The target was ferredoxin:thioredoxin reductase.

Target sequence: MNGIEEARRFVERVARRRGWAINPDERFVSFLVEGLARQRDRHGYYLCPCRESWEDREKDRDVVCPCVYAEADIAEYGQCFCGLFFSREAAREGREARSIPERRPPERCP

Starting minibinder: QEELEEKASELIEKEEFDYFMNAFRIVRRLQRESGLSSEDATELLKAFFDFFAEEHGADPDDVEEAMDIFAKLLR

Predicted complex (target, then binder):
């Protein structure tokens, strides 16, 4: 099984376990899934594709997918930071991914 | 010979994707730190993508596709 297929299945498992929707824009999701696969190849874990890395798993722990900020972002904005996961309501309404504020504290950013 | 060409093509595609993702991460950091408008952030990302495309001869359609995707996360 190639790394993109593994990352896709991982994303599906996360959404199922958390009760989230996956962004219905399949081109967008395919791009981010490839980003996750590349992050795993590079770092050994599914680091958020939209965030910079410390090159240190412990310092990156908060942004290993699903990041620790995703639940709050989805509750407040209907989507996580990278736009991969939506609330079910946001997906039903046909919302598109957009920029949302960075919830990660500045001191945690590389 | 054909095997080498296929492997080289795969490496180029991976470099292109990595460059686009890195450029996006840089632009998002600047947007957070400097308060770049959505328009300015989008123009900056396009400049990164255009620079890469000129240097490596990337397909303009691939550049446009990547821009369509990442621009959503800048506005």
């Amino acid at each position: 099984m190639n790394g993109i297929e593994e990352a896709r299945r991982f994303v599906e498992r996360v959404a199922r376990r958390r009760g989230w929707a996956i962004n219905p824009d399949e081109r967008f999701v395919s791009f981010l899934v490839e980003g996750l696969a590349r992050q795993r190849d590079r770092h050994g874990y599914y680091l958020c594709p939209c965030r910079e890395s410390w090159e240190d798993r412990e310092k990156d722990r908060d942004v290993v997918c699903p990041c620790v900020y995703a639940e709050a972002d989805i509750a407040e904005y209907g989507q996580c930071f990278c736009g991969l996961f939506f609330s079910r309501e946001a997906a039903r309404e046909g919302r598109e991914a957009r920029s949302i504020p960075e919830r990660r504290p500045p001191e945690r950013c590389p | 010979q054909e095997e080498l060409e296929e492997k080289a093509s795969e490496l180029i595609e991976k470099e292109e994707f990595d460059y686009f993702m890195n450029a996006f991460r840089i632009v998002r950091r600047l947007q957070r730190e400097s308060g770049l408008s959505s328009e300015d952030a989008t123009e900056l990302l396009k400049a990164f993508f255009d620079f890469f495309a000129e240097e490596h001869g990337a397909d303009p359609d691939d550049v446009e596709e990547a821009m369509d995707i990442f621009a959503k996360l800048l506005r």

All structures here were computed, and the effects on binding are predictions drawn from them that no experiment has checked.

## Trial 1: Lys14Asp and Leu74Ser

Lys14Asp in the binder's helix 2, paired with Leu74Ser in helix 4, ranked worse than the starting design, which remained the parent sequence. Lys14 had rested against the target's Arg38 despite their like charges, and Asp14 formed a salt bridge with it instead. Position 74 only grazed the target's Ser99 as either residue. The contacts did not explain the decline, and either change could have caused it.

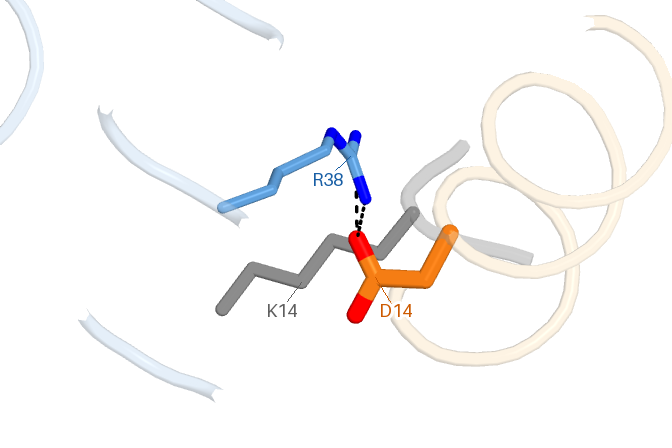
Lys14Asp beside the target's Arg38, with the old side chain in gray, the new one in orange and target residues in blue. Throughout, dashed lines are the polar contacts of just the one model drawn; some don't hold up in repeat predictions, and the text doesn't count them.

## Trial 2: Lys72Asp and Leu73Gly

Changing two neighbors in helix 4, Lys72Asp and Leu73Gly, was predicted to weaken binding greatly. Both original residues had touched the target's Phe28, and Leu73 also reached its Cys82. The variant could not be placed reliably on the target and was dropped. Neither a short acid nor glycine offers much to a hydrophobic patch, and glycine can also loosen a helix, so both were plausible culprits.

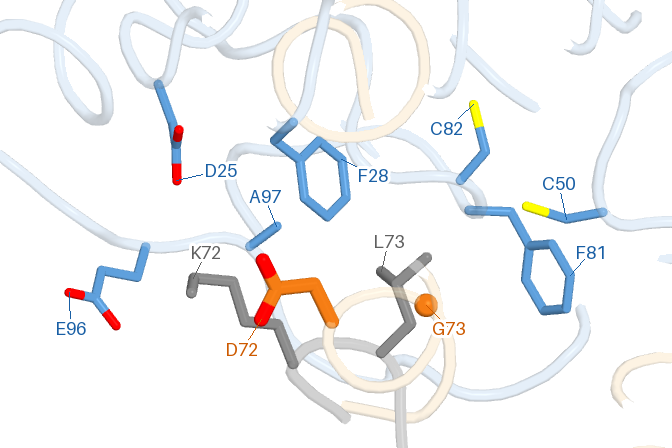
Lys72Asp and Leu73Gly, laid onto the parent's pose, near the target's Asp25, Phe28 and Cys82.

## Trial 3: Phe17Met

Phe17Met, in helix 2, ranked far better and became the parent sequence. Methionine touched the same target residues as phenylalanine had: Phe31, Glu34, Gly35 and Arg38. Nearby, the binder's Met21 gained contact with Gly35, although its Asp18 lost a salt bridge to the target's Arg42. Glycine leaves a shallow hollow on a helix, and a slim, flexible side chain may have settled there more easily than a rigid ring.

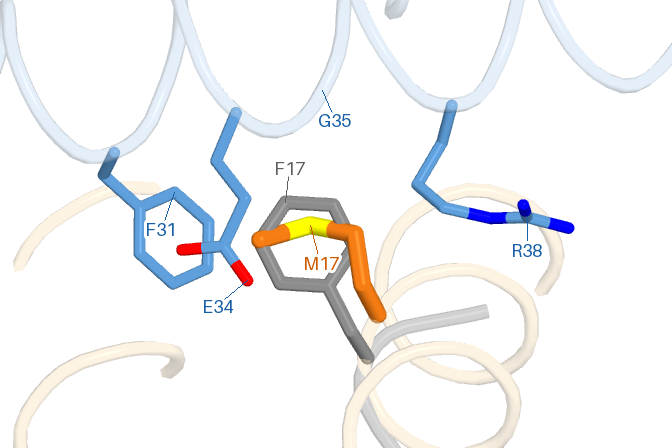
Phe17Met against the target's Phe31, Glu34, Gly35 and Arg38.

## Trial 4: Lys72Asn

With Lys72Asn in helix 4, the design was predicted to bind worse, so lysine stayed. Asparagine preserved a backbone hydrogen bond with the target's Ser99 but lost the contact with its Phe28. Lysine has a long hydrocarbon stem that can lie along an aromatic ring, and asparagine was probably too short and polar to replace it.

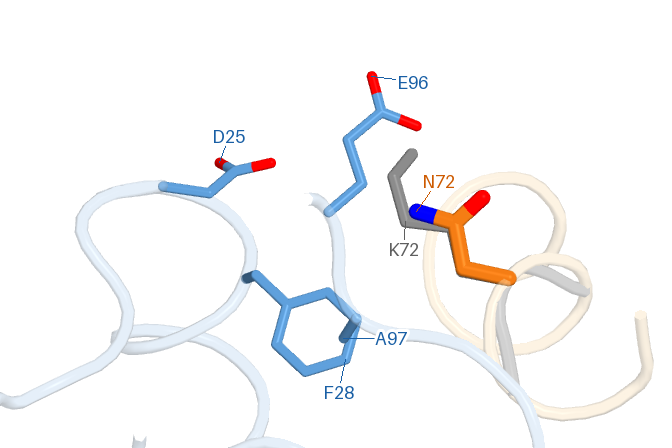
Lys72Asn near the target's Asp25, Phe28, Glu96 and Ala97.

## Trial 5: Leu11Arg and Ile69Thr

Leu11Arg, in the loop before helix 2, and Ile69Thr, in helix 4, were together superior by the score, and both were carried forward. Position 11 had no lasting target contact before or after. Thr69 kept isoleucine's contacts with the target's Phe28 and Phe31 and added Leu32. The binder's Asp18 also settled against the target's Arg38 and Arg42, recovering its salt bridge to the latter. Threonine is branched like isoleucine but smaller, which may have allowed a closer fit, though the credit could not be assigned to either change.

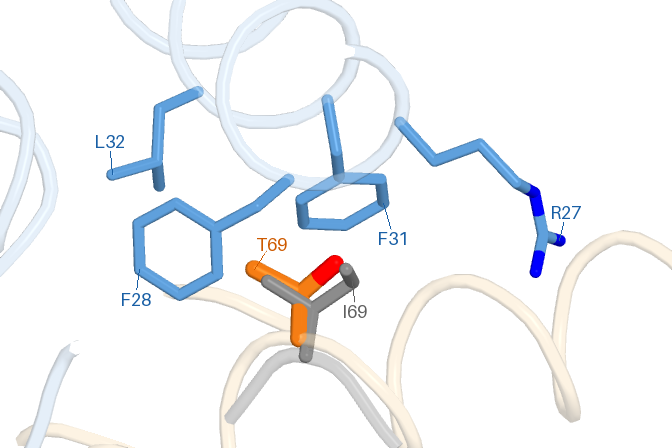
Ile69Thr among the target's Arg27, Phe28, Phe31 and Leu32.

## Trial 6: Lys7Arg and Met17His

Combining Lys7Arg in helix 1 with Met17His in helix 2 made the design much less likely to bind, by the model, and neither was kept. Position 7 stayed clear of the target. His17 hydrogen-bonded to the backbone of the target's Phe31 and still touched Glu34, but no longer reached Gly35 or Arg38. The binder's Met21 lost Gly35 too, and Asp18 fitted less closely against the target's arginines. A new salt bridge from the binder's Glu65 to the target's Arg27 did not compensate. The polar ring at 17 was the likelier cause.

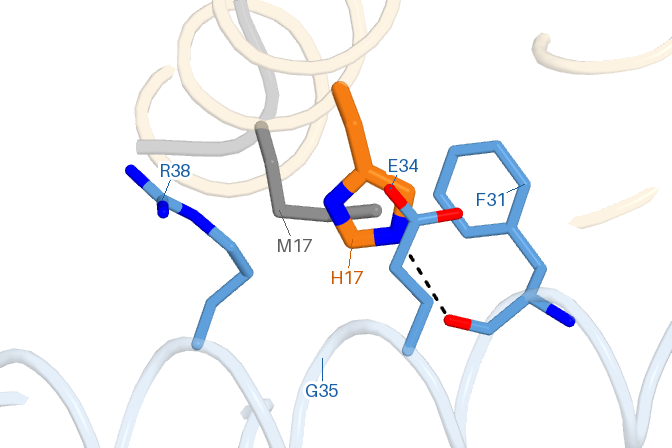
Met17His beside the target's Phe31, Glu34, Gly35 and Arg38.

## Trial 7: Gln31Pro

Gln31Pro, in the binder's helix 2, ranked worse and was discarded. Neither residue made steady contact with the target, yet the binder's Arg29 stopped lying against the target's Glu52, and Lys72 lost its backbone hydrogen bond to the target's Ser99. Proline lacks the amide hydrogen needed within a helix, so it may have distorted the frame holding those residues.

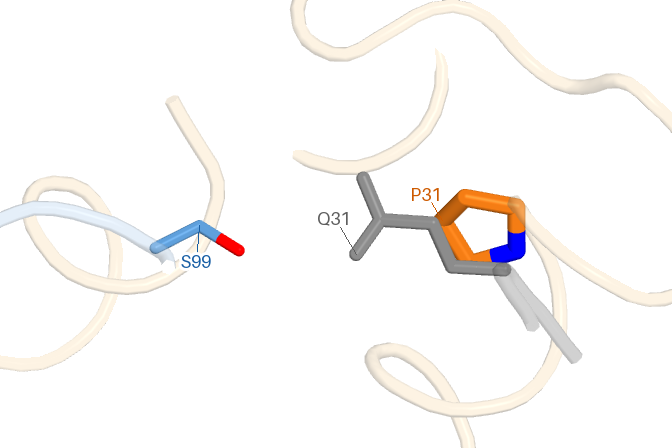
Gln31Pro in the binder, with the target's Ser99.

## Trial 8: Phe24Met and Glu65Phe

Phe24Met in helix 2 and Glu65Phe in helix 4 were jointly predicted to bind far worse, leaving the parent sequence in place. Phe24 had met the target's Cys50, whereas Met24 found no stable partner. Phe65 kept glutamate's contact with the target's Phe31 and added Arg27, but the binder's Asp18 and Met21 both lost packing against the target's Arg38. Losing the ring at 24 or adding bulk at 65 could have shifted helix 2.

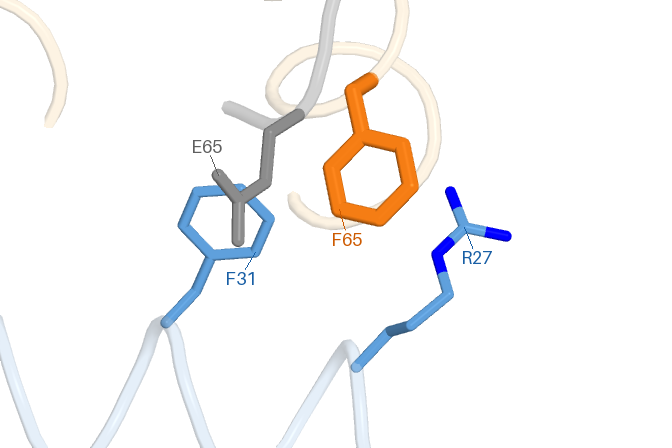
Glu65Phe next to the target's Arg27 and Phe31.

## Trial 9: Leu73Gln and Arg75Gln

Leu73Gln in helix 4, with Arg75Gln at the binder's tail, was far inferior by the score and was rejected. In the parent, Leu73 covered the target's Phe28 and Cys82, while Arg75 made a salt bridge with the target's Glu96 and a backbone hydrogen bond with its Ser99. The variant had no dependable bound arrangement. It put a polar amide on a greasy patch and removed a paired charge, and either might have been costly.

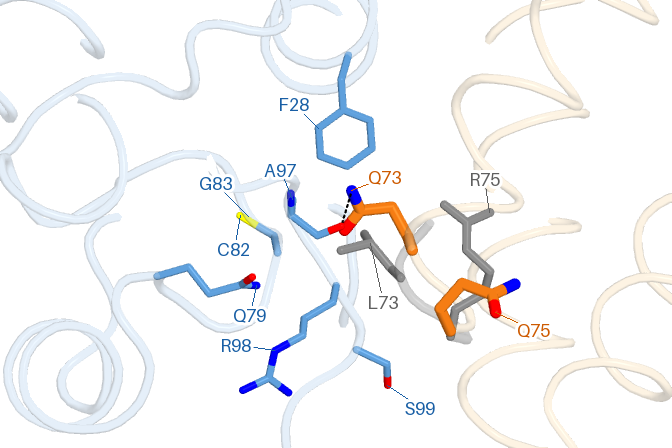
Leu73Gln and Arg75Gln near the target's Phe28, Cys82, Arg98 and Ser99.

## Trial 10: Phe24Asn and Leu73Met

The pair Phe24Asn (helix 2) and Leu73Met (helix 4) ranked far worse and was not retained. Phe24 had contacted the target's Cys50, and Leu73 its Phe28 and Cys82, but the variant's position on the target was too uncertain to read new contacts. Asparagine was the more drastic substitution, removing a large nonpolar surface, although methionine's different shape may also have mattered.

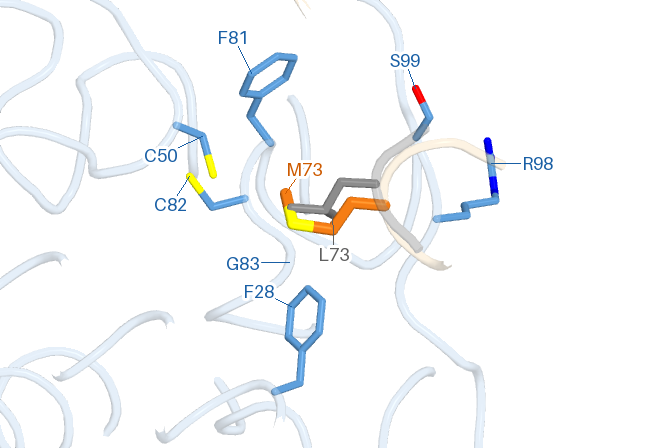
Leu73Met near the target's Phe28, Cys50, Phe81 and Cys82.

## Trial 11: Ile12Pro

Ile12Pro, in the loop before helix 2, ranked about the same, and the parent sequence was retained. Neither residue held a target contact, and the loss of the salt bridge between the binder's Asp18 and the target's Arg42 carried no evident cost. A loop can often accommodate proline more readily than the body of a helix can.

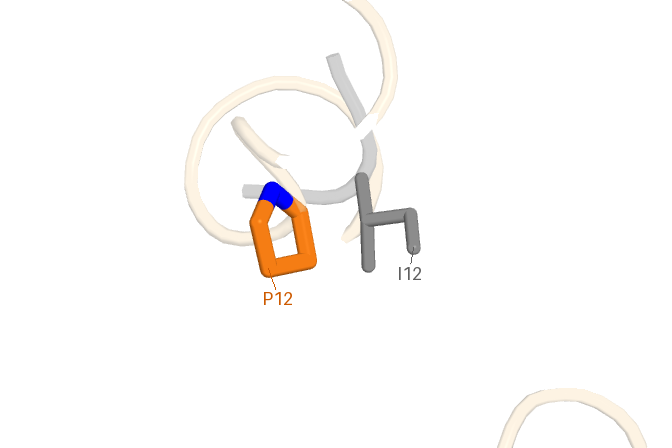
Ile12Pro, with no target residue close enough to be drawn.

## Trial 12: Met17Tyr

Met17Tyr in helix 2 was predicted to weaken binding sharply, so methionine stayed. Tyrosine retained contact with the target's Phe31, Glu34, Gly35 and Arg38 and added hydrogen bonds to the backbone of Phe31 and Gly35. The binder's Glu65 also paired with the target's Arg27. As with histidine, however, the binder's Met21 lost Gly35, and Asp18 lost its snug fit against Arg38 and Arg42. The ring may have propped the two helices apart, costing more than the hydrogen bonds returned.

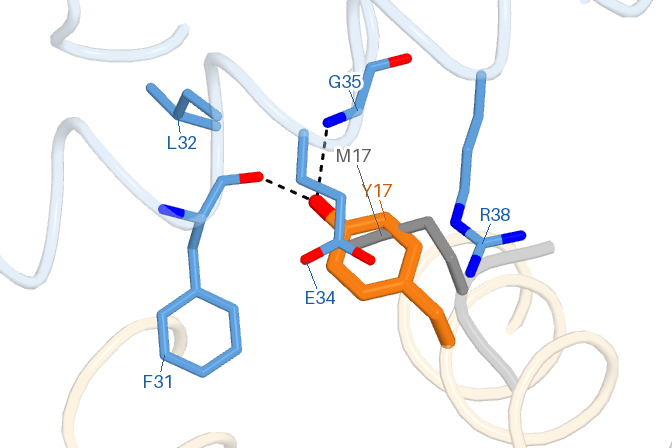
Met17Tyr against the target's Phe31, Leu32, Glu34, Gly35 and Arg38.

## Trial 13: Lys72Phe

After Lys72Phe in helix 4, the binder was far less likely to bind, by the model, and the change was dropped. In this parent, Lys72 lay along the target's Phe28, formed a salt bridge with its Asp25 and hydrogen-bonded through the backbone to its Ser99. No trustworthy placement emerged for the variant. Taken with the asparagine result, this suggested that the site favored a long, flexible, positive side chain over hydrophobic bulk alone.

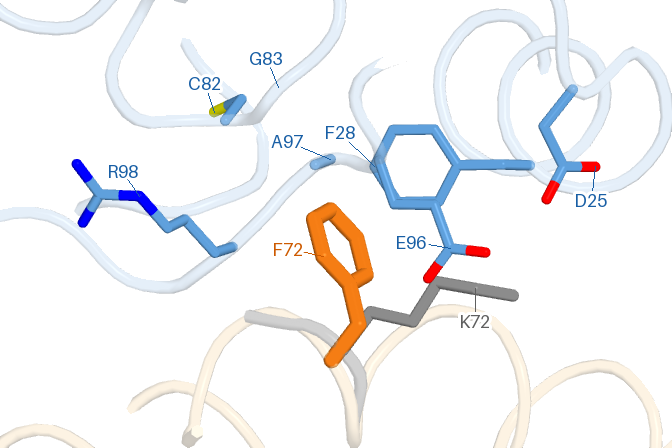
Lys72Phe near the target's Asp25, Phe28, Cys82 and Glu96.

## Trial 14: Met17Tyr and Asp68Glu

Met17Tyr, this time alongside Asp68Glu in helix 4, ranked far worse, and both were discarded. Position 68 had no regular target partner as either acid. Tyr17 again hydrogen-bonded to the backbone of the target's Phe31 and Gly35, while the binder's Asp18 and Met21 lost the same packing as before. Tyrosine alone had already caused a large decline, so it probably accounted for this one.

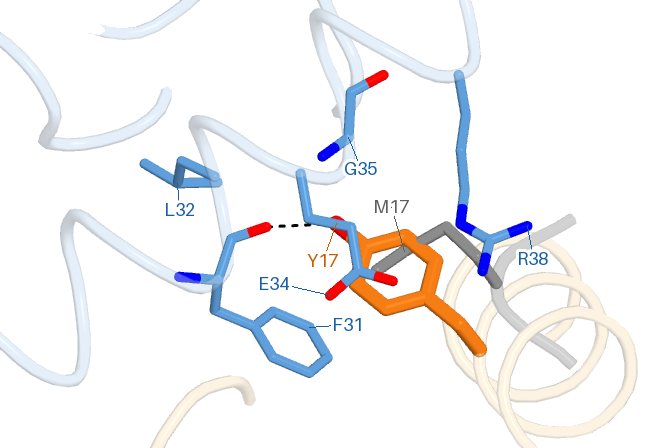
Met17Tyr in the double variant, beside the target's Phe31, Glu34, Gly35 and Arg38.

## Trial 15: Lys14Pro

Lys14Pro, at the start of helix 2, was predicted to strengthen binding and entered the parent sequence. Proline kept lysine's contact with the target's Arg38 without bringing a positive charge to it. The binder's Ile12 now lay against the target's Phe31 and Glu34 and made a backbone hydrogen bond to Glu34, while Arg25 gave up contact with the target's Cys50. Proline suits the first turn of a helix and may have steered the preceding loop toward the target. Charge relief alone was a less convincing explanation, since the earlier pair containing Asp14 had not helped.

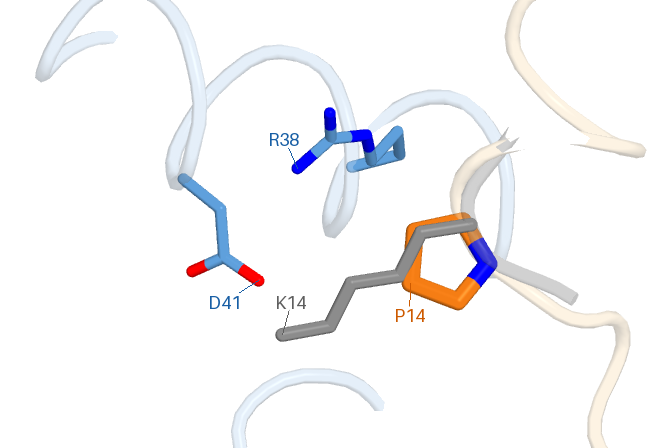
Lys14Pro near the target's Arg38 and Asp41.

## Trial 16: Ser38Ala

Ser38Ala, in the binder's helix 3, left predicted binding essentially unchanged and was not adopted. Neither side chain engaged the target, consistent with a small substitution away from the interface.

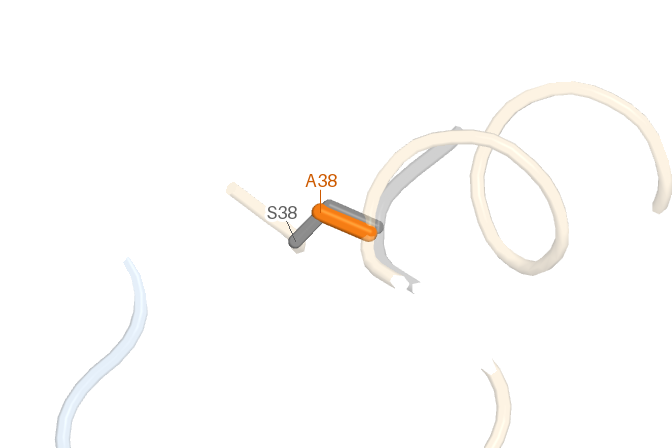
Ser38Ala, with no target residue near enough to appear.

## Trial 17: Arg11Glu and Met17Leu

Arg11Glu in the loop and Met17Leu in helix 2 were together inferior by the score, so the parent sequence stood. Position 11 touched the target's Ile4 as either residue. Leu17 kept the target's Phe31, Glu34 and Arg38 but missed Gly35. The binder's Ile12 lost packing with Glu34 and its Phe20 with Phe31, although Arg25 regained the target's Cys50. Branched leucine may have followed this surface less closely than methionine, but the charge reversal at 11 could also have contributed.

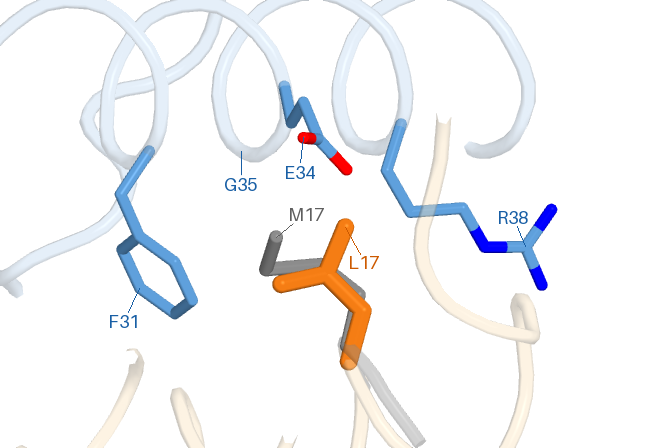
Met17Leu beside the target's Phe31, Glu34, Gly35 and Arg38.

## Trial 18: Arg28Glu

Arg28Glu in helix 2 was predicted to bind far worse and was rejected. Arg28 had lain against the target's Phe81 and hydrogen-bonded to its Ser99 and the backbone of Ile100. The glutamate variant yielded no convincing complex. Glutamate is shorter and, when charged, cannot donate side-chain hydrogen bonds, so it probably could not anchor this target loop.

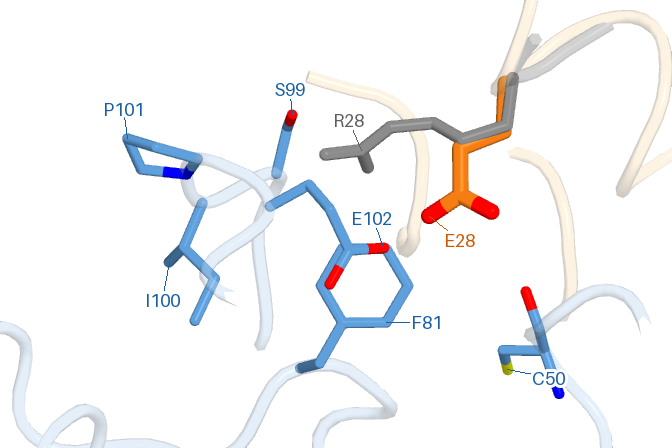
Arg28Glu, laid onto the parent's pose, near the target's Phe81, Ser99 and Ile100.

## The final design and the target's preferences

The best design carried Leu11Arg, Lys14Pro, Phe17Met and Ile69Thr. It ranked far better than the start, and its interface was modeled with confidence.

Final sequence: QEELEEKASERIEPEEMDYFMNAFRIVRRLQRESGLSSEDATELLKAFFDFFAEEHGADPDDVEEAMDTFAKLLR

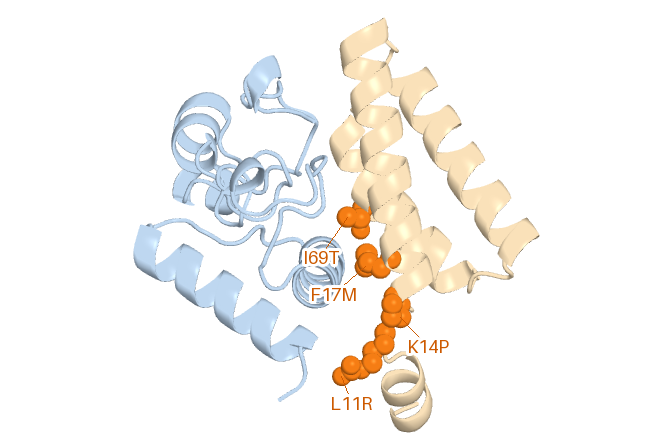
The final complex, with the target in pale blue, the binder in pale orange and side chains that differ from the start as orange spheres.

The predictions favored close nonpolar packing along the target helix bearing Phe28, Phe31 and Gly35. Binder position 17 did best with slim, flexible methionine, supported by Met21, while Ile12, Phe20, Ala66, Thr69 and Phe70 surrounded the target's Phe31. Proline suited position 14 at the start of helix 2. Phe24 on the target's Cys50 and Leu73 on its Phe28 and Cys82 also looked worth preserving, though both were only changed in pairs.

Around that core, the model favored long, positive side chains: Arg28 for the target's Phe81, Ser99 and Ile100, and Lys72 for its Phe28 and Asp25. The final design also paired Asp18 with the target's Arg38 and Arg42, Arg29 and Arg32 with its Glu52, and Arg75 with its Glu96, but none of those residues was changed alone.

The predictions argued against rings at 17, an acid at 28, a short or aromatic residue at 72, and proline at 31 within helix 2. An added hydrogen bond or salt bridge was not enough when the surrounding packing was lost.